# Nanobody designs against a HigB family toxin

The target was a type II toxin-antitoxin system HigB family toxin from Truepera.

Target sequence: MNVVAPRTLRAFWEKHPHAETPLRDWLKLMQGSSFTNFSKLREVFPSADYVAAQELSIFNIGGNKYRLVTFIRYTSQTVFIKRVMTHAEYTRWNAQRRP

Starting nanobody, numbered sequentially rather than by an antibody scheme: QVQLQESGGGLVQPGGSLRLSCIASGRISSIAMIGWFRQVPGKERTFVSGIFWDDGDEYYVNSVKGRFTISRDRAKNTVYLQMNSLKPEDTAVYYCAAIVYGEKNPYWGQGTQVTVSS

Backbone model:
Amino acid sequence: MNVVAPRTLRAFWEKHPHAETPLRDWLKLMQGSSFTNFSKLREVFPSADYVAAQELSIFNIGGNKYRLVTFIRYTSQTVFIKRVMTHAEYTRWNAQRRP
Amino acid sequence: QVQLQESGGGLVQPGGSLRLSCIASGRISSIAMIGWFRQVPGKERTFVSGIFWDDGDEYYVNSVKGRFTISRDRAKNTVYLQMNSLKPEDTAVYYCAAIVYGEKNPYWGQGTQVTVSS
Repeated sequence: MNVVAPRTLRAFWEKHPHAETPLRDWLKLMQGSSFTNFSKLREVFPSADYVAAQELSIFNIGGNKYRLVTFIRYTSQTVFIKRVMTHAEYTRWNAQRRP
Repeated sequence: QVQLQESGGGLVQPGGSLRLSCIASGRISSIAMIGWFRQVPGKERTFVSGIFWDDGDEYYVNSVKGRFTISRDRAKNTVYLQMNSLKPEDTAVYYCAAIVYGEKNPYWGQGTQVTVSS
């Protein structure tokens, strides 16, 4: 799949060095994959969450340390990286975004 | 259900500038993203730039970073693409697209020709 704004990942791991390896692994796996829908994506990323209202796909990175928020268009095979956050930042962001 | 109207294309010299506009109308409350794609004859449309409607997140393909700037006017339901330092390889038909939540296919404008030639 085509991942747009991979620079966002680099900016995050420059501040959070422990995130680099798991984010690079995620990026490599996404770029090498051609998922047709969220069900197929969850076969590879079983802990991924889906937020139907905004069509967000949320990945657990580095166990439960980080959250990666994406917008995925399967028809164009494109992944837009919206946010990369610590678990605490995600909890606050998610509460403000609701319902 | 969403209608898009592009404007601002034309012929310019290398190094010149153009500003594209895309006005959205219809059922615009569910727009996730408005973006620009371009197409060279015989090839598929390729992503150029896009902006998310809710938070204003901006996206650019690497070949246009630093030269193109996307912006929005939410009051006018309009997205602009300021294209500076234009090169012959920027020559294409530019299409505005709206990605709508819950819909598989984007809505497309009719396209506007951009030609960069001396």

Every structure was modelled and every binding effect predicted from those models, not measured.

1. The swaps p.Ser30Gly and p.Lys104Pro left computed binding about level. Binder position 30, in CDR1, had no stable contact as either residue. In CDR3, Pro104 kept the backbone hydrogen bonds to target Arg73 and Thr75 but lost the lysine's packing against Thr75. Binder Asp55 also lost its salt bridge to target Arg83. The starting nanobody remained the parent sequence, the one on which further swaps were made.

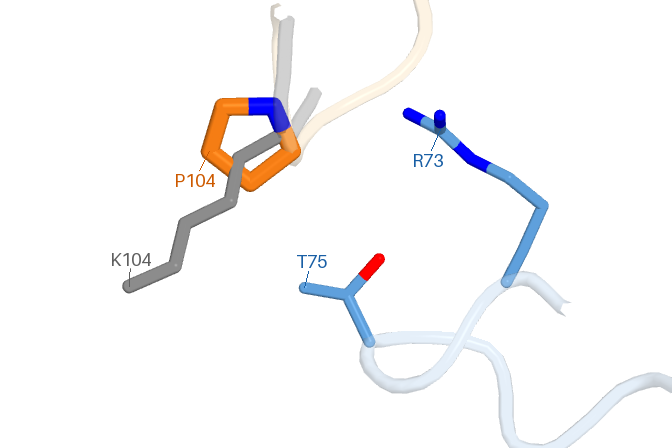
The p.Lys104Pro swap beside target Arg73 and Thr75, with the old side chain gray, the new one orange and target residues blue. These views use one predicted model apiece and draw its polar contacts as dashes; the text follows the consensus of the predictions, so the two can differ.

2. With p.Ile99Phe, p.Gly102Glu and p.Lys104Ile, computed binding went down sharply. In the parent's CDR3, Ile99 had rested against target Phe71 and Arg73, while the backbones of Gly102 and Lys104 had bonded to target Glu55, Arg73 and Thr75. The variant could not be placed reliably, so its contacts were unknown. A bulkier ring at 99 or a negative charge near Glu55 may have interfered. All three swaps were dropped.

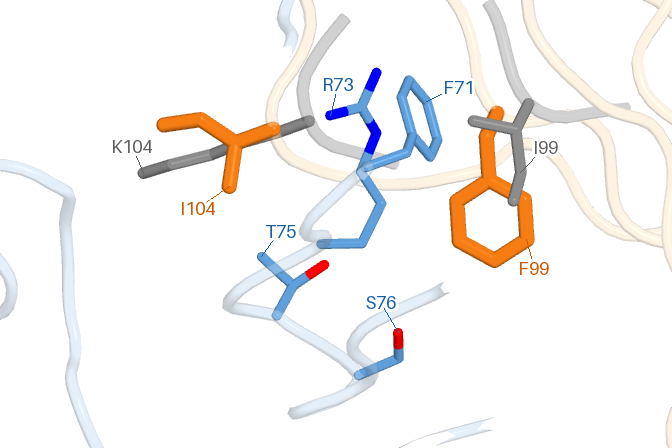
The p.Lys104Ile and p.Ile99Phe swaps with target Phe71, Arg73, Thr75 and Ser76.

3. Combining p.Phe52Ile, p.Tyr59Leu and p.Asn105Tyr sent computed binding far down. In CDR2, Phe52 had packed against target Phe71 and Phe80, and Tyr59 against target Val4, Ala5, Phe80 and Ile81. Binder Asn105 had only grazed target Arg73. With no trustworthy arrangement for the new complex, contacts could not single out a cause, and the parent sequence stood.

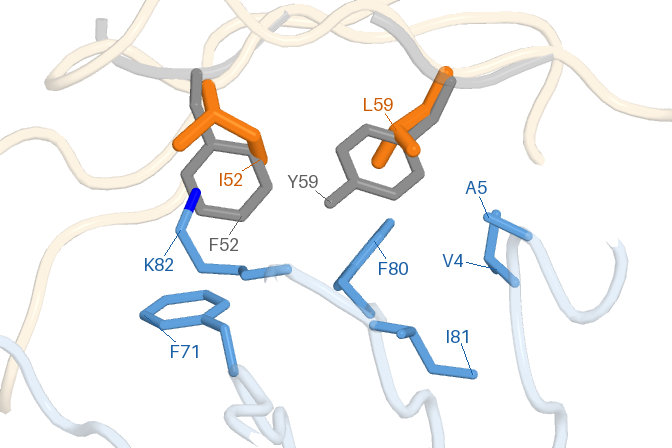
The p.Tyr59Leu and p.Phe52Ile swaps, laid onto the parent's pose, near target Val4, Phe71, Phe80 and Ile81.

4. After p.Glu103Gln, p.Asn105Pro and p.Pro106Tyr, computed binding went up. Binder Glu103 had offered a backbone hydrogen bond to target Arg73. Gln103 bonded to the target backbone at Ile72 and Tyr74, packed against Arg73 and Tyr74, and used its own backbone to bond to Thr75. Unlike a carboxylate, an amide can donate hydrogen bonds to backbone carbonyls, which plausibly suited this site. Binder Tyr106 lay against target Arg73 and Ser76 and hydrogen-bonded to the serine, where proline had made no lasting contact; Pro105 merely brushed target Thr75. Elsewhere, binder Phe47 and Val100 gained contacts while CDR2 lost some. The three swaps shared the credit and entered the parent sequence together.

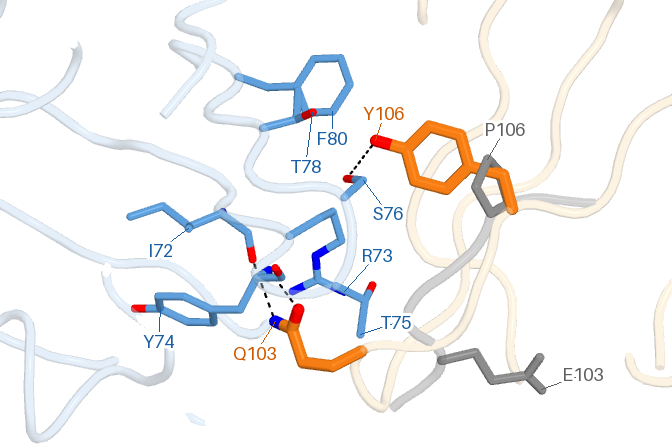
The p.Glu103Gln and p.Pro106Tyr swaps along target Ile72 to Ser76, with the old binder laid onto the new pose.

5. The pair p.Gly56Asp and p.Asp57Phe moved computed binding up. Binder position 56 had no steady partner before or after. At 57, salt bridges to target Lys82 and Arg83 gave way to packing against the same residues, whose long side chains can support an aromatic ring. Binder Asp54 picked up a salt bridge to Lys82, and Tyr59 regained packing against target Ile81. Both swaps were carried forward.

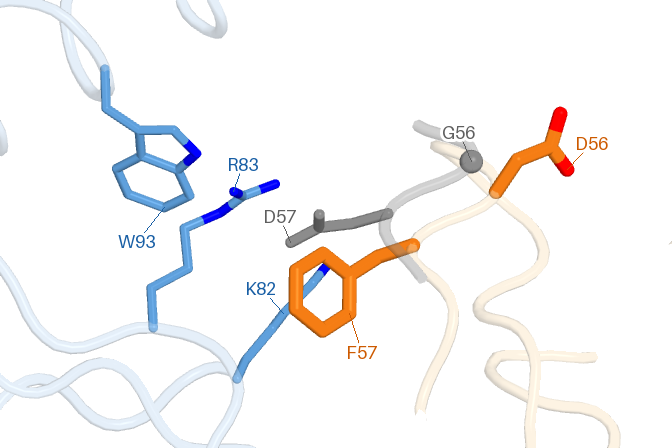
The p.Asp57Phe and p.Gly56Asp swaps with target Lys82, Arg83 and Trp93.

6. Reverting one position with p.Phe57Asp made little difference to computed binding. Binder Asp57 recovered its salt bridges to target Lys82 and Arg83, while Asp54 lost its own. Packing and charge pairing thus seemed about equally acceptable here. That hinted that Asp56 had contributed to the previous gain, although no direct contact explained how. The parent sequence kept Phe57.

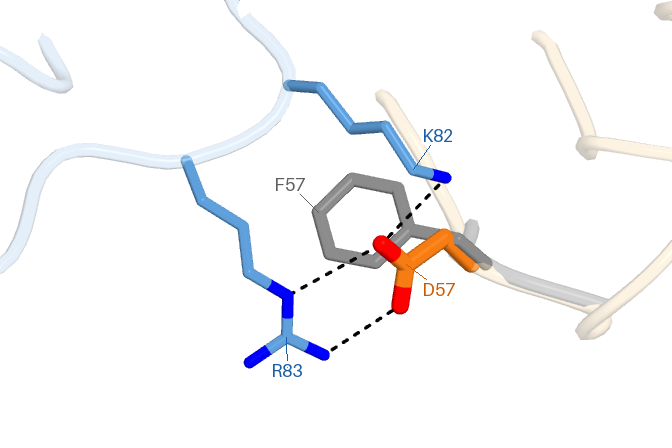
The p.Phe57Asp swap beside target Lys82 and Arg83.

7. On its own, p.Gln103Val drove computed binding steeply down. The glutamine's hydrogen bonds to the target backbone at Ile72 and Tyr74 disappeared along with its packing, leaving valine only a backbone bond to target Arg73. A short, branched hydrocarbon has neither glutamine's reach nor its amide, which probably explained the loss. Gln103 was retained.

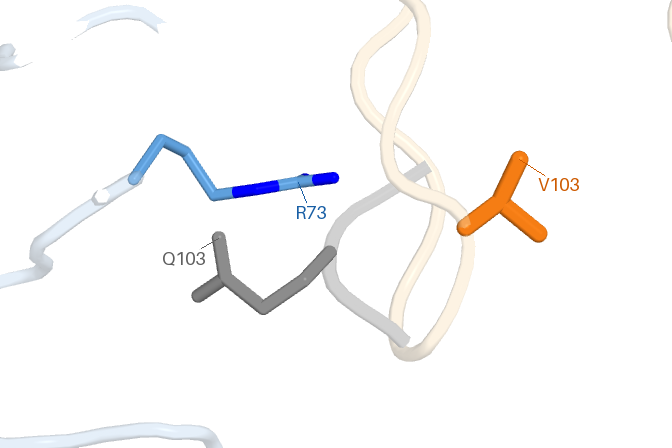
The p.Gln103Val swap near target Arg73, with the old binder laid onto the new pose.

8. The design carrying p.Phe52Tyr, p.Asp55Ser and p.Ile99Met saw computed binding go down a long way. In the parent sequence, Phe52 had touched target Phe71 and Lys82, Asp55 had paired with that lysine, and Ile99 had sat against target Phe71, Arg73 and Phe80. Serine cannot form a salt bridge, but the variant's placement was too uncertain to assign blame. None of the swaps was kept.

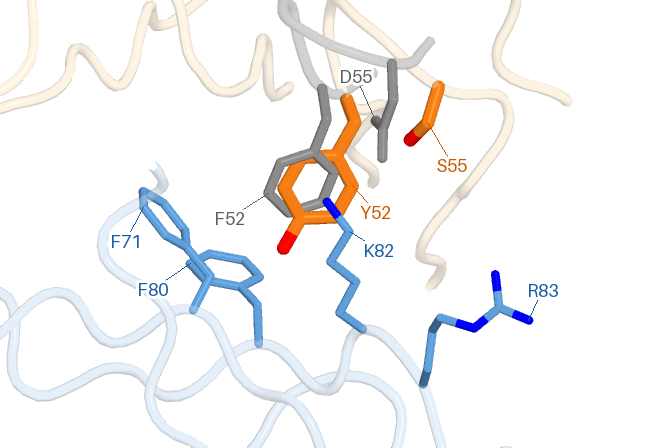
The p.Phe52Tyr and p.Asp55Ser swaps with target Phe71, Phe80, Lys82 and Arg83.

9. Tried alone, p.Tyr59Leu brought computed binding up. Binder Tyr59 had hydrogen-bonded to the target backbone at Val4 and Ile81 and packed against Val4, Ala5, Phe80 and Ile81. Leucine kept only the Phe80 contact, so the contacts did not explain the gain; a smaller nonpolar residue may simply have fitted more comfortably. The result suggested that design 3 had suffered from its other swaps, though the background differed. Leu59 joined the parent sequence.

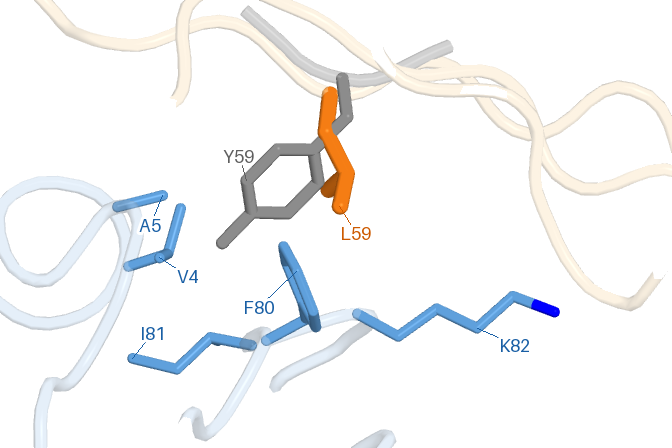
The p.Tyr59Leu swap among target Val4, Ala5, Phe80 and Ile81.

10. When p.Phe52Tyr was paired with p.Tyr101Arg, computed binding went down heavily. Binder Tyr52 still met target Phe71 and Lys82. Binder Arg101 kept the tyrosine's packing against target Glu55 but lost Gln54, and formed no salt bridge despite its complementary charge. Either the added hydroxyl at 52 or the lost ring at 101 could have been costly, and both swaps were discarded.

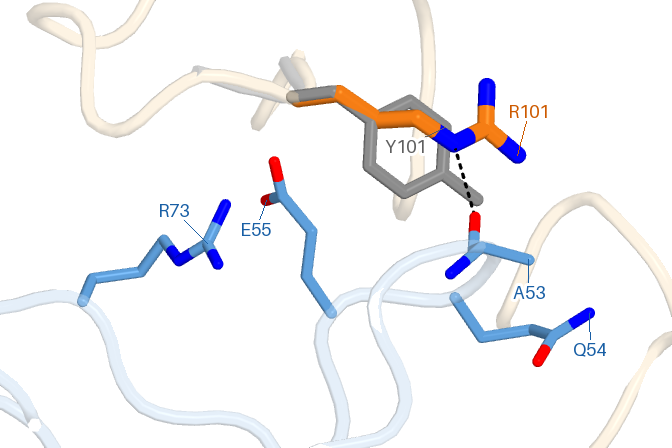
The p.Tyr101Arg swap with target Ala53, Gln54, Glu55 and Arg73.

11. Two swaps to asparagine, p.Gln103Asn and p.Tyr106Asn, took computed binding down. Binder Asn103 leaned on target Thr75 and no longer bonded to the backbone of Ile72 and Tyr74. It has glutamine's amide on a chain one carbon shorter, so reach appeared to matter. Binder Asn106 also gave up the tyrosine's contacts with target Arg73 and Ser76. The parent sequence was unchanged.

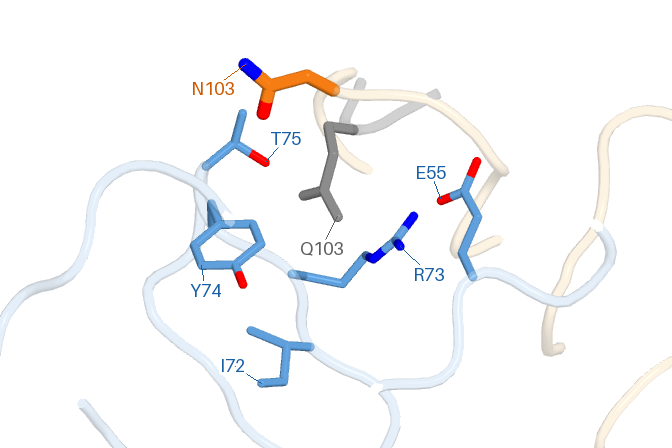
The p.Gln103Asn swap near target Ile72, Arg73, Tyr74 and Thr75.

12. Under p.Leu59Val, p.Tyr101His and p.Tyr106Phe, computed binding went far down. Binder Val59 lost target Phe80 and scarcely reached Ala5 and Ile81. Binder His101 gained a hydrogen bond to target Glu55 but left Gln54, while Phe106 kept its packing without the hydrogen bond to target Ser76. These separate losses may have added up, and the design was set aside.

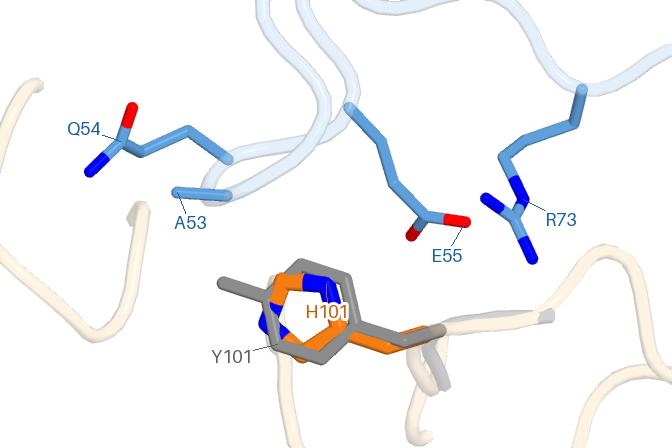
The p.Tyr101His swap beside target Gln54 and Glu55.

13. With p.Tyr101Phe, computed binding held roughly steady. The binder's phenylalanine lay against target Gln54 and Glu55 just as tyrosine had, which suggested that the ring did the work and the hydroxyl was dispensable. Tyr101 stayed in the parent sequence.

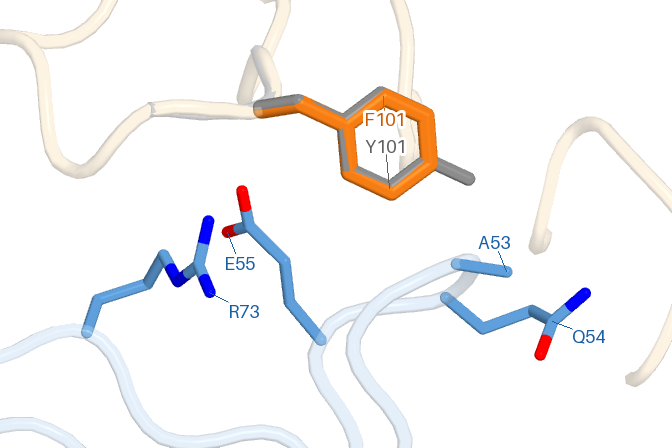
The p.Tyr101Phe swap beside target Gln54 and Glu55.

14. Together, p.Phe52Asp, p.Phe57Met and p.Gly102Arg pushed computed binding sharply down. Binder Asp52 formed a salt bridge with target Lys82 but lost Phe71. Binder Met57 touched Lys82 and no longer Arg83, and Arg102 preserved the backbone bond to target Glu55. The new charge pair apparently could not offset the other changes, so the swaps were abandoned.

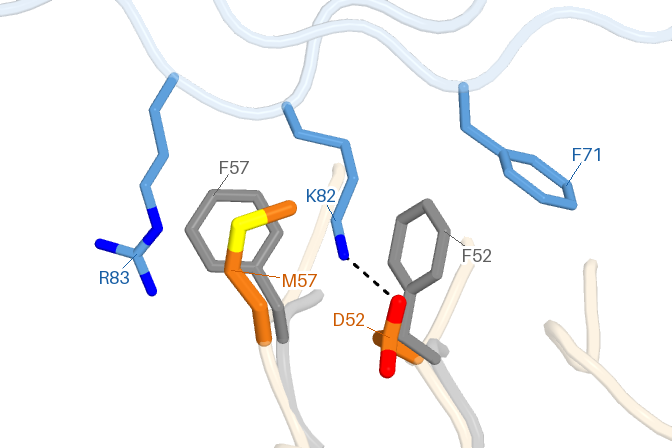
The p.Phe57Met and p.Phe52Asp swaps with target Phe71, Lys82 and Arg83.

15. Following p.Ala32Ile and p.Phe52Asn, computed binding went down by a wide margin. In CDR1, Ile32 contacted target Phe71 as alanine had, but binder Asn52 hardly reached Phe71 or Lys82. Binder Leu59 and Tyr106 also lost packing against target Phe80 and Ser76, respectively. Removing the ring at 52 was a plausible cause, though extra bulk at 32 could not be excluded. Neither swap was adopted.

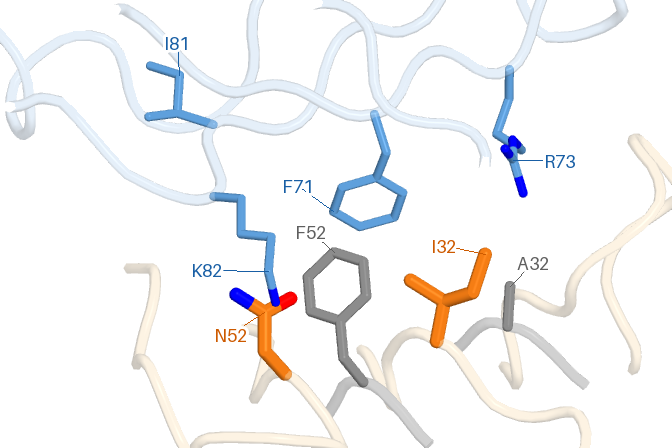
The p.Phe52Asn and p.Ala32Ile swaps with target Phe71, Arg73, Ile81 and Lys82.

16. Introducing p.Phe52Thr, p.Phe57Glu and p.Tyr101Leu sent computed binding steeply down. Three binder rings went at once, which between them had covered target Phe71, Lys82, Arg83, Gln54 and Glu55. No dependable model of the complex emerged, so lost aromatic packing remained only a possible explanation. The parent sequence stood.

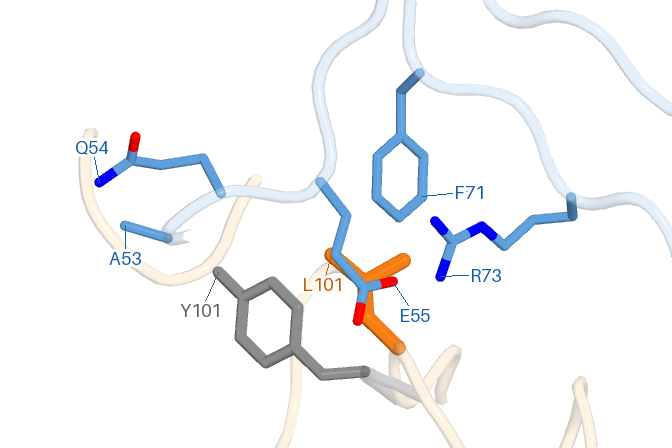
The p.Tyr101Leu swap, laid onto the parent's pose, near target Gln54, Glu55 and Phe71.

17. For p.Ala32Leu, p.Tyr101Phe and p.Tyr106Leu, computed binding went down. Binder Leu32 reached beyond target Phe71 to Gln54 and Glu55, while Phe101 kept Glu55 and exchanged Gln54 for Ala53. Binder Leu106 lost hold of target Arg73 and Ser76. Because Phe101 alone had been neutral, the two leucines were the likelier cause. The swaps were not carried forward.

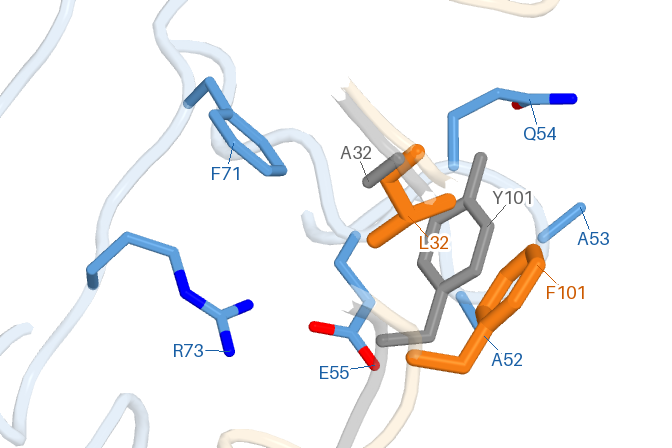
The p.Tyr101Phe and p.Ala32Leu swaps with target Ala53, Gln54, Glu55 and Phe71.

18. The single swap p.Ile99Trp took computed binding far down. Tryptophan met the same target residues as isoleucine, namely Phe71, Arg73 and Phe80, but binder Tyr106 lost its packing against target Arg73 and Ser76 and its hydrogen bond to the serine. The large indole probably disturbed the neighboring part of the interface. Ile99 was kept.

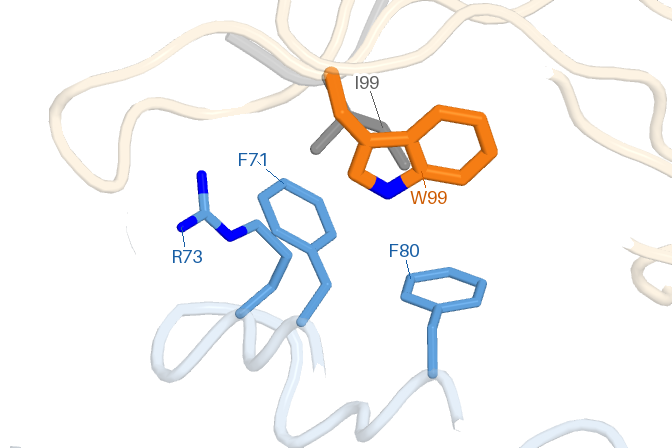
The p.Ile99Trp swap among target Phe71, Arg73 and Phe80.

Design 9 was the best overall, with a confidently modelled interface and computed binding far above that of the start. It carried p.Gly56Asp, p.Asp57Phe, p.Tyr59Leu, p.Glu103Gln, p.Asn105Pro and p.Pro106Tyr.

Final sequence: QVQLQESGGGLVQPGGSLRLSCIASGRISSIAMIGWFRQVPGKERTFVSGIFWDDDFELYVNSVKGRFTISRDRAKNTVYLQMNSLKPEDTAVYYCAAIVYGQKPYYWGQGTQVTVSS

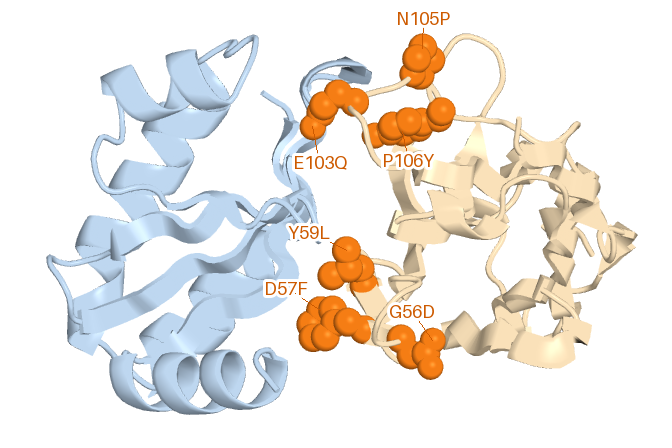
The final complex, with the target pale blue, the binder pale orange and side chains that differ from the start as orange spheres.

The predictions favored a binder that covered target Phe71 and Phe80 with nonpolar side chains, supplied here by Ala32, Met33, Phe47, Phe52, Leu59 and Ile99. Size appeared to matter: leucine was preferred to tyrosine at 59, and isoleucine to tryptophan at 99. Every design that replaced binder Phe52 had far lower computed binding, although that swap never came alone.

Along target Ile72 to Ser76, the models favored glutamine's long amide at binder position 103 and, on less isolated evidence, tyrosine at 106. Either tyrosine or phenylalanine served at binder position 101, against target Gln54 and Glu55. Near target Lys82 and Arg83, the favored design had acidic residues at 54 to 56, while 57 accepted a ring or a carboxylate. The predictions argued against shortening 103, crowding 99, removing the rings at 52, 101 and 106, or giving up established packing for a new salt bridge at 52.